A single tyrosine, the only one in the whole protein, sits in a loop near the end of the target chain. It borders a site where helices offer a small greasy patch amid many acidic side chains. The target is an HPr family phosphocarrier protein from Alphaproteobacteria, and the binder is an antibody Fv. All structures here are predictions, and every verdict on binding is computed from them rather than measured.

Target sequence: MVLKCDLEIINEKGLHARASAKFVEIVEQHDSEVEVSFDGLTVAGDSIMGLLTLAASMGSIISLEIFGDDAKELKLALETLVAEKFYEES

Starting antibody: VH: QVQLQQPGAELVQPGTSVRLSCKASGYPFILYYMHWVKQRPGQGLEWIGEIFPILDKANYNEKFKTKATLTVDKSSSTAYMQLSSLTSEDSAVYYCTRRGPRGRALAYWGQGTLVTVSA VL: DIQMTQSPASLSASVGETVTITCRASGNIRNRLAWYQQKQGKSPQLLVYNAKNLADGVPSRFSGSESGTQYSLKINSLQPEDFGSYYCQHSSGSRWTFGSGTKLELK

In silico complex, binder last:
């Protein structure tokens, strides 16, 4: 199964180290893989360093491509995580 | 931190049903699978199933598909397992457990509920 | 479903010895293999995830390894707190299966 979605980064610090670590934590609990794209770069969604390379700040729209049998569950978890500002106050 | 709180014991009669609870705290409940594990006295661990709270969707070990029903209450961050048509084979400790931050492995465990099905 | 064959069923050893416990998967589980320790009357505790990675707080005398479909947990220089039961578990796909367990007893 392959799913695609776009997520807007809405936390003040964007995809910084702690946010990227939470993203990777969710990805690693699933058997699906994620590719994350921003501004012409595509990185693995299970790489904290890869996510940091995107430099996606507040207001950035990142594109996800999710591959695997539990892709629906992973997509919903990542959508929720980003929508909740990575559970940061701002 | 991550805590999974289970009642210590349940004494039940054969042929009835019981609903076991697992109250979670210290993490975003809906983002993580909750798993259930059975252990009969003096025996090993058996995986019963898992539930993903966002979808309210459960996957079961085929052995338990007609015995166990997994549900969640998102508003109280509580997972439930109902065991139906109880027999002496259902007397066991039942754990709720959550995946850890890395890998597909069960890192956080409740203390377990001892279910005793008395004649 | 993938079966996990765990051996030995029981093992006696002395403090300071090195022991190895094995699990064989009936098919490819892509190193989705965990090891757990359970002391009598307690909940299981995760030791190793993804076949080789130590969980947080686990002493370095524990190590996991794999060769094909065979997985091993090695405990170097046994300590008194290491006696108890050990379980492997695969988590590949939507089915999770525990091995039958190994009881590690003080000789």
């Amino acid at each position: 199964m392959v799913l695609k979605c776009d997520l807007e980064i809405i936390n003040e610090k964007g995809l910084h180290a702690r946010a990227s670590a939470k993203f990777v934590e969710i990805v690693e609990q699933h058997d699906s893989e994620v590719e994350v794209s921003f501004d012409g770069l595509t990185v693995a969604g299970d790489s904290i360093m890869g996510l940091l390379t995107l430099a996606a700040s507040m207001g950035s729209i990142i594109s996800l491509e999710i591959f695997g049998d539990d892709a629906k569950e992973l997509k919903l978890a990542l959508e929720t995580l980003v929508a909740e500002k990575f559970y940061e106050e701002s | 931190q991550v805590q999974l709180q289970q009642p210590g014991a349940e004494l039940v009669q054969p042929g009835t049903s019981v609903r076991l609870s697992c109250k979670a705290s210290g993490y975003p409940f809906i983002l993580y699978y909750m798993h259930w594990v059975k252990q009969r006295p003096g025996q090993g661990l058996e995986w019963i199933g898992e539930i993903f709270p966002i979808l309210d969707k459960a996957n079961y070990n085929e052995k338990f598909k007609t015995k166990a029903t997994l549900t969640v209450d998102k508003s109280s961050s509580t997972a439930y397992m109902q065991l139906s048509s109880l027999t002496s084979e259902d007397s066991a400790v039942y754990y709720c457990t959550r995946r850890g931050p890395r890998g597909r492995a069960l890192a956080y465990w409740g203390q377990g509920t001892l279910v005793t099905v008395s004649a | 479903d993938i079966q996990m064959t765990q051996s030995p069923a029981s093992l006696s050893a002395s403090v300071g010895e090195t022991v190895t416990i094995t699990c064989r998967a009936s098919g490819n589980i892509r190193n989705r293999l965990a090891w757990y320790q359970q002391k009598q009357g307690k909940s299981p505790q995760l030791l190793v995830y993804n076949a080789k990675n130590l969980a947080d707080g686990v002493p370095s005398r524990f190590s996991g390894s794999e060769s094909g479909t065979q997985y091993s947990l090695k405990i170097n220089s046994l300590q008194p707190e290491d006696f108890g039961s050990y379980y492997c578990q695969h988590s590949s796909g939507s089915r999770w299966t525990f091995g039958s367990g190994t009881k590690l007893e003080l000789k």

Numbering runs sequentially along each chain instead of following an antibody scheme. H: and L: mark the heavy and light chains, and unprefixed residues belong to the target. That tyrosine is Tyr87. Each variant is built on, and compared with, the working design, meaning the best one so far.

## Phenylalanine at H:28

With phenylalanine in place of H:Pro28, in CDR-H1, predicted affinity holds steady. Proline rests against Tyr87, and the larger aromatic ring finds only the same partner. Nearby, H:Tyr32 adds contact with Glu25, to no apparent benefit. The starting sequence remains the working design.

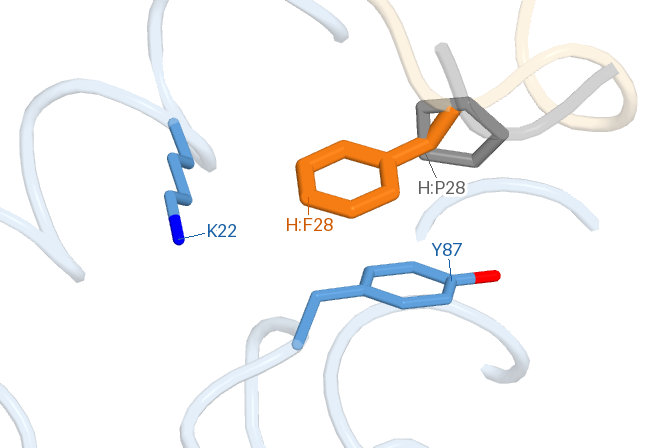
Phenylalanine in place of H:Pro28 near Lys22 and Tyr87, with the old side chain gray, the new one orange and target residues blue. Dashes in these pictures mark polar contacts in a single prediction; the text follows the consensus of the predictions, so the two can differ.

## Glycine at H:31

Glycine in place of H:Leu31, also in CDR-H1, is predicted to destabilize the complex severely. Leucine covers the patch formed by Ile26, Ala77, Thr80, Leu81 and Tyr87. The glycine variant cannot be placed on the target with confidence, so its contacts are unknown. Removing the side chain probably leaves the patch unfilled and loosens the loop. Leucine stays.

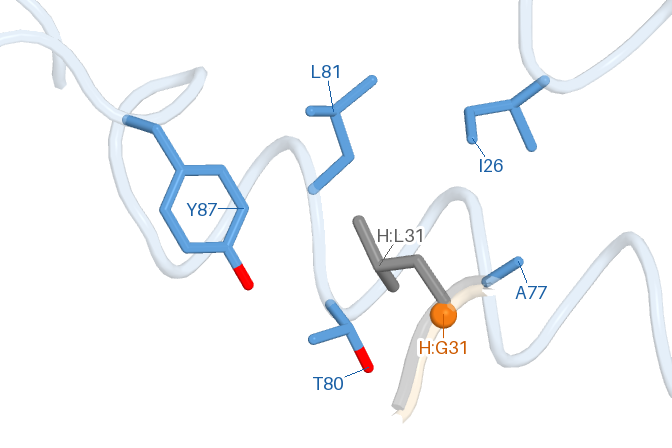
Glycine in place of H:Leu31, overlaid on the earlier design's pose beside Ile26, Ala77, Thr80, Leu81 and Tyr87.

## Isoleucine at H:31

With isoleucine in place of H:Leu31, predicted affinity rises. Isoleucine keeps Ile26, Ala77 and Thr80 but falls short of Leu81 and Tyr87 in this model, so wider coverage is not the explanation. Its branch lies closer to the backbone and may fit the patch better or steady the loop. The mutation enters the working design.

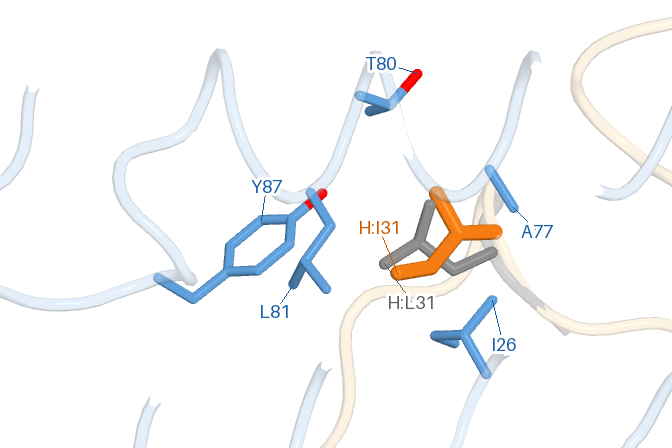
Isoleucine in place of H:Leu31, shown with Ile26, Ala77, Thr80, Leu81 and Tyr87.

## Threonine at H:101

The predicted effect of threonine in place of H:Pro101, in CDR-H3, is negative. Both residues lie against Glu25, so the contacts do not explain the drop. Proline restricts the backbone and may help hold this loop in shape. It is retained.

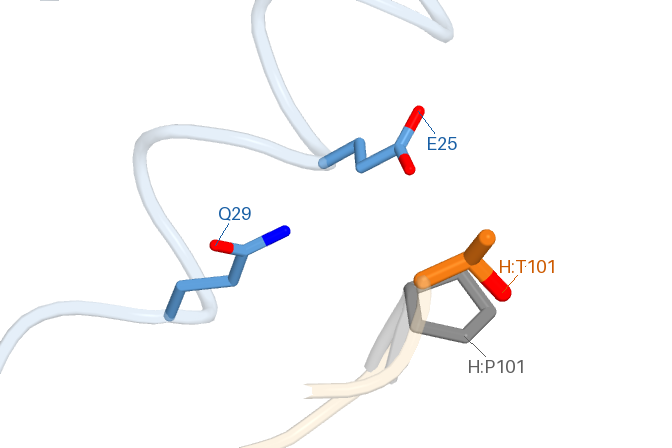
Threonine in place of H:Pro101, near Glu25 and Gln29.

## Serine at H:55

Serine in place of H:Leu55, in CDR-H2, is predicted to boost binding. Leucine lies across Lys72, Glu73 and Leu76, whereas serine only grazes Leu76. Meanwhile, H:Ile30 picks up Thr80 and H:Ile31 reaches Tyr87. A branched, greasy side chain may sit awkwardly on this partly charged surface, and replacing it may let CDR-H1 settle. Serine is carried forward.

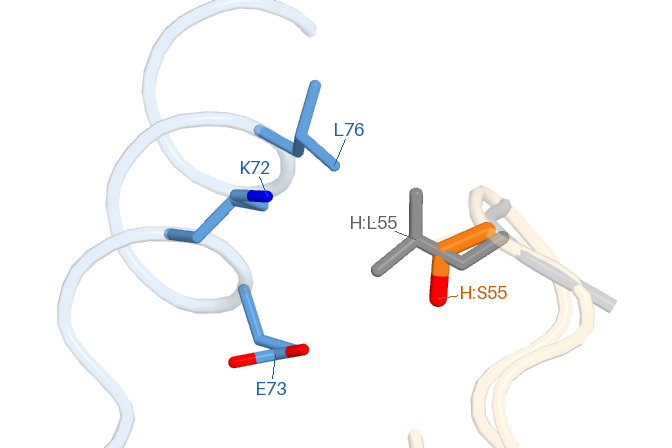
Serine in place of H:Leu55, beside Lys72, Glu73 and Leu76.

## Methionine at H:55

Methionine in place of H:Ser55 leaves predicted affinity essentially unchanged. It lies against Glu73 and Leu76, while H:Ile31 gains Leu81 and H:Ile54 gains Thr80. In exchange, H:Ile30 leaves Thr80, H:Tyr33 leaves His30, and H:Arg104 loses its hydrogen bond to the Gln29 backbone.

Since a long, flexible side chain does as well as a small one, leucine's drawback was probably shape more than bulk. The working design keeps serine.

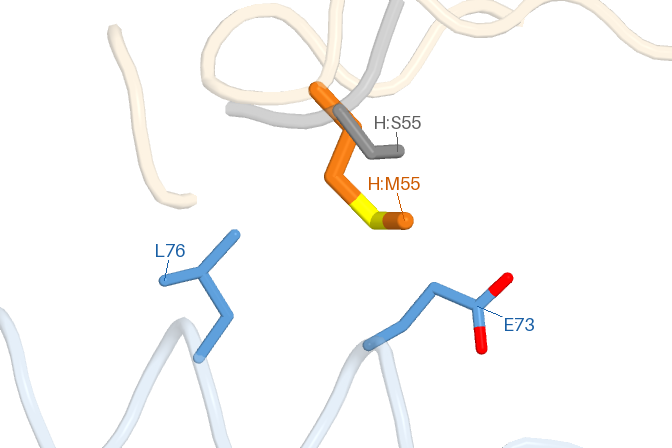
Methionine in place of H:Ser55, next to Glu73 and Leu76.

## Serine at H:101, leucine at L:30

Serine in place of H:Pro101, together with leucine in place of L:Arg30 in CDR-L1, underperforms badly in silico. Serine stays against Glu25 and adds a hydrogen bond to it, but leucine cannot replace the arginine's salt bridge to Asp31. H:Arg104 also loses its bridge to Asp70, and H:Ile30 leaves Thr80.

The threonine result makes the missing proline a suspect, though this pairing cannot separate the two mutations. Neither is kept.

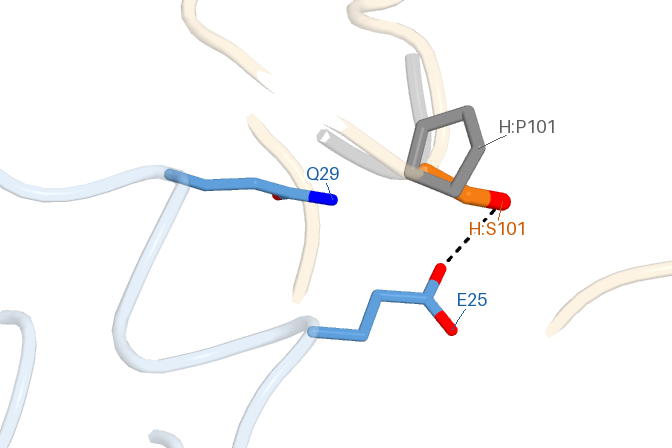
Serine in place of H:Pro101, one of this variant's two mutations, with Glu25 and Gln29.

## Leucine at H:33

Predicted affinity falls sharply with leucine in place of H:Tyr33, in CDR-H1. Tyrosine spans His30 and Glu73, while leucine merely brushes His30. The losses spread: H:Lys57 gives up its salt bridge to Glu73, and H:Arg104 loses both its contact and its backbone hydrogen bond with Gln29. The long, flat ring seems to support neighboring loops as well as meeting the target, and it stays.

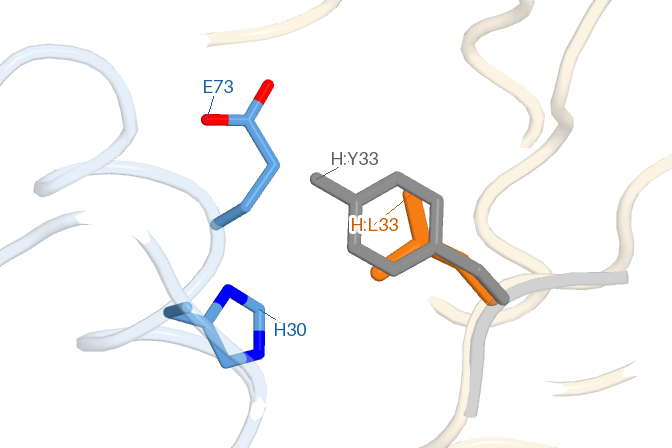
Leucine in place of H:Tyr33, shown with His30 and Glu73.

## Lysine at H:52

Lysine in place of H:Phe52, in CDR-H2, is predicted to diminish binding. Both side chains lie against Glu73, but lysine forms no salt bridge there, and the existing one from H:Lys57 disappears. H:Ser55 and H:Ile54 engage Glu73, and H:Tyr33 hydrogen-bonds to Asp70. However, H:Ile30 leaves Thr80 and H:Arg104 lets go of the Gln29 backbone.

An extra positive charge may disrupt an arrangement that already serves Glu73 well. Phenylalanine remains.

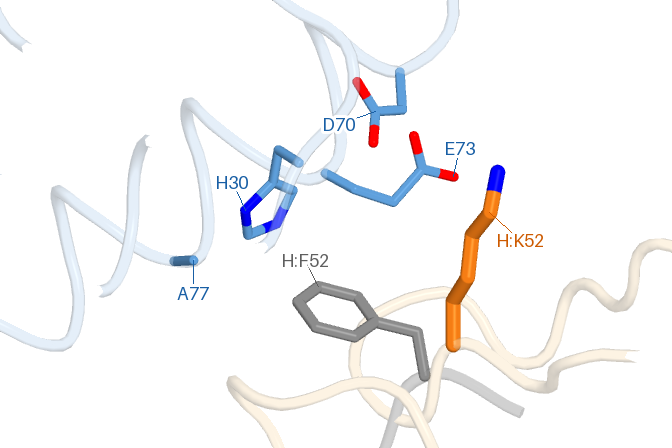
Lysine in place of H:Phe52, with His30, Asp70, Glu73 and Ala77.

## Phenylalanine at H:28, glycine at H:107

Phenylalanine in place of H:Pro28, combined with glycine in place of H:Ala107 in CDR-H3, outperforms the working design in silico. Where proline met only Tyr87, the ring now also reaches Thr80 and Glu84. Neither residue at H:107 makes lasting contact with the target, yet CDR-H3 rearranges its interactions. H:Gly100 loses a backbone hydrogen bond to Gln29, H:Pro101 leaves Glu25, and H:Arg104 drops its bridge to Asp31.

Phenylalanine alone was neutral in the starting design, so the gain could come from glycine, from the pair, or from how the ring fits with the mutations adopted since. Both join the working design.

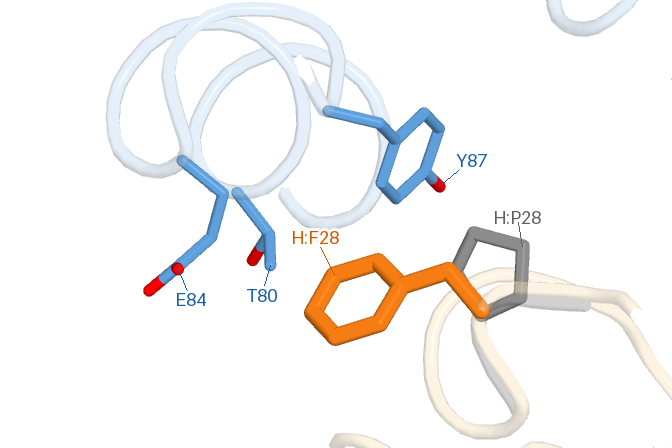
Phenylalanine in place of H:Pro28, one of this variant's two mutations, beside Thr80, Glu84 and Tyr87.

## Tyrosine at L:30

The predicted effect of tyrosine in place of L:Arg30 is neutral. The salt bridge to Asp31 goes, and tyrosine finds no stable partner. H:Arg104 regains its own bridge to Asp31, which may compensate. L:Arg30 therefore looks replaceable in this background, though the working design keeps it.

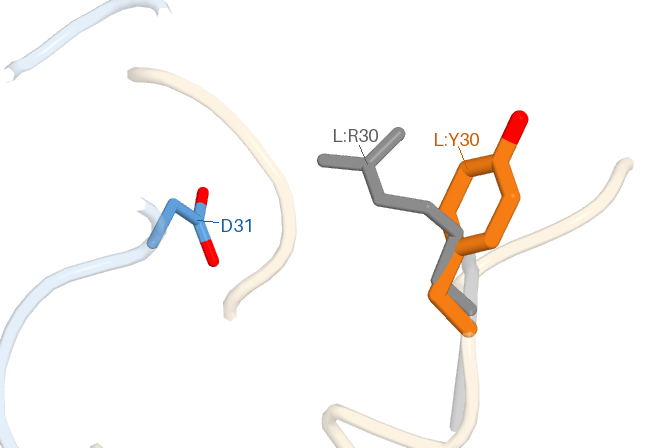
Tyrosine in place of L:Arg30, near Asp31.

## Lysine at H:52, in the current background

Lysine in place of H:Phe52, now alongside H:Phe28 and H:Gly107, is predicted to destabilize the complex greatly. Here phenylalanine covers both Glu73 and Leu76, and lysine keeps only Glu73. H:Tyr33 again bonds to Asp70 and H:Ile54 meets Glu73, but H:Glu50 ends up near the like-charged Asp31. H:Ile30 leaves Thr80, H:Tyr32 loses close contact with Glu25, and H:Arg98 loses its salt bridge to that glutamate.

The steeper penalty may reflect the ring's added role in covering Leu76. Phenylalanine stays.

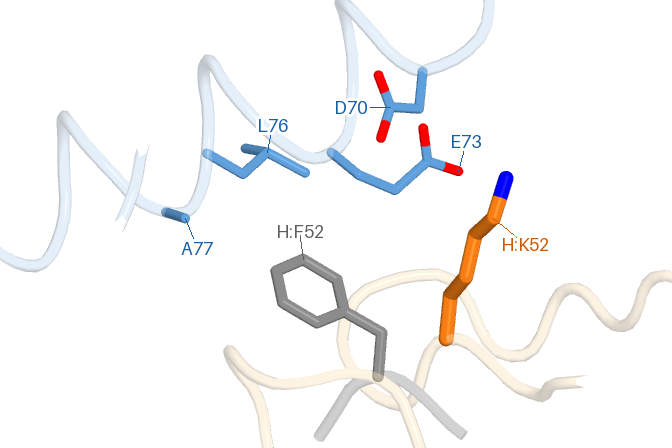
Lysine in place of H:Phe52, with Asp70, Glu73, Leu76 and Ala77.

## Tyrosine at H:102, glutamine at H:104

With tyrosine in place of H:Arg102 and glutamine in place of H:Arg104, both in CDR-H3, predicted affinity hardly moves. Tyrosine gives up the salt bridge to Glu28 and finds nothing to replace it. Glutamine loses the Asp70 bridge and the bond to the Gln29 backbone, but still lies against Gln29 and hydrogen-bonds to Asp31. Elsewhere, H:Pro101 returns to Glu25, H:Tyr33 leaves Glu73, and L:Arg30 parts from Asp31.

These salt bridges may be worth little because water competes for the charges, although the two mutations could also offset each other. Both arginines remain.

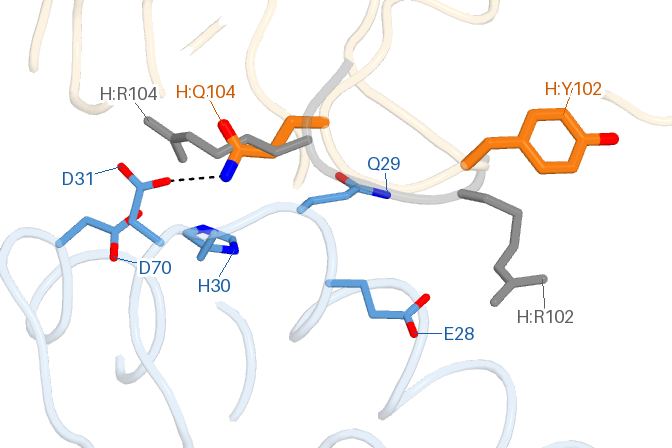
Tyrosine in place of H:Arg102 and glutamine in place of H:Arg104, with Glu28, Gln29, His30, Asp31 and Asp70.

## Aspartate at L:93

Aspartate in place of L:Gly93, in CDR-L3, performs on a par with the working design in silico. Glycine hydrogen-bonds to Asp31 through its backbone, while aspartate makes no persistent contact. That bond appears dispensable, and the new acid may stay far enough from Asp31 to avoid repulsion. Glycine is retained.

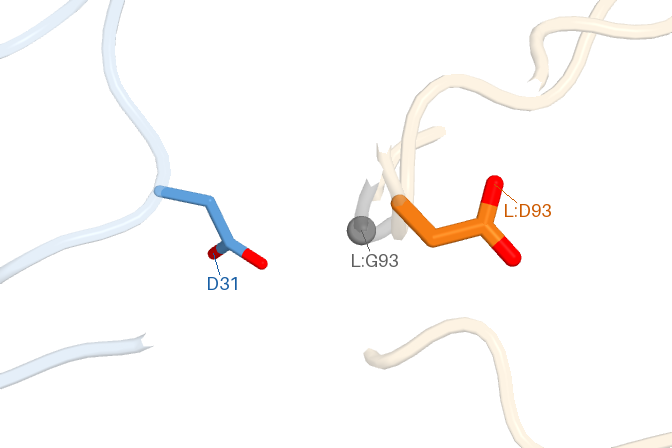
Aspartate in place of L:Gly93, near Asp31.

## Asparagine at H:31

Asparagine in place of H:Ile31 is predicted to leave binding about the same. Isoleucine by now covers Ile26, Ala77, Thr80, Leu81 and Tyr87. Asparagine stays against Ala77 and Thr80 and hydrogen-bonds to Tyr87 and the Ala77 backbone. At Glu25, the H:Arg98 salt bridge and the close contact from H:Tyr32 are lost.

Well-placed hydrogen bonds seem able to make up for reduced hydrophobic contact, something a glycine with no side chain cannot offer. Isoleucine stays.

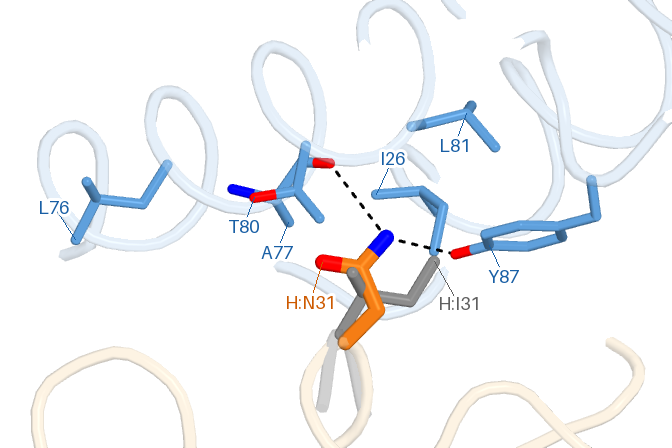
Asparagine in place of H:Ile31, with Ile26, Leu76, Ala77, Thr80, Leu81 and Tyr87.

The best design overall carries phenylalanine in place of H:Pro28, isoleucine in place of H:Leu31, serine in place of H:Leu55 and glycine in place of H:Ala107. It far outperforms the starting antibody in silico, and its interface is modelled with confidence.

Final antibody: VH: QVQLQQPGAELVQPGTSVRLSCKASGYFFIIYYMHWVKQRPGQGLEWIGEIFPISDKANYNEKFKTKATLTVDKSSSTAYMQLSSLTSEDSAVYYCTRRGPRGRALGYWGQGTLVTVSA VL: DIQMTQSPASLSASVGETVTITCRASGNIRNRLAWYQQKQGKSPQLLVYNAKNLADGVPSRFSGSESGTQYSLKINSLQPEDFGSYYCQHSSGSRWTFGSGTKLELK

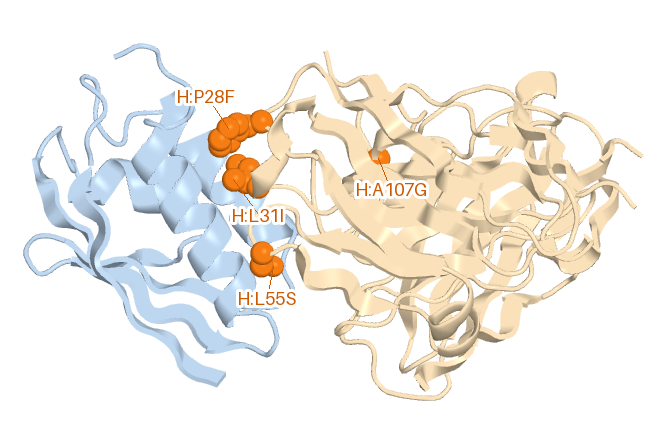
The final complex, with the target pale blue, the antibody pale orange and side chains that differ from the start as orange spheres.

## What this target wants

The predictions favor an interface carried mainly by CDR-H1 and CDR-H2. H:31 needs a side chain that fits the patch around Ala77 and Thr80, either isoleucine or a hydrogen-bonding asparagine. Aromatic rings are preferred near Glu73, with tyrosine at H:33 and phenylalanine at H:52. At H:55, serine does better than leucine, and methionine matches serine. In CDR-H3, proline is preferred at H:101. Phenylalanine at H:28, beside Tyr87, is favored in combination with glycine at H:107.

The models are more forgiving around Glu28 and Asp31, where some salt bridges and hydrogen bonds can be traded at little predicted cost. They argue against glycine at H:31, leucine at H:33, threonine at H:101 and lysine at H:52, where an acidic neighbor is not enough to justify swapping a ring for a positive charge.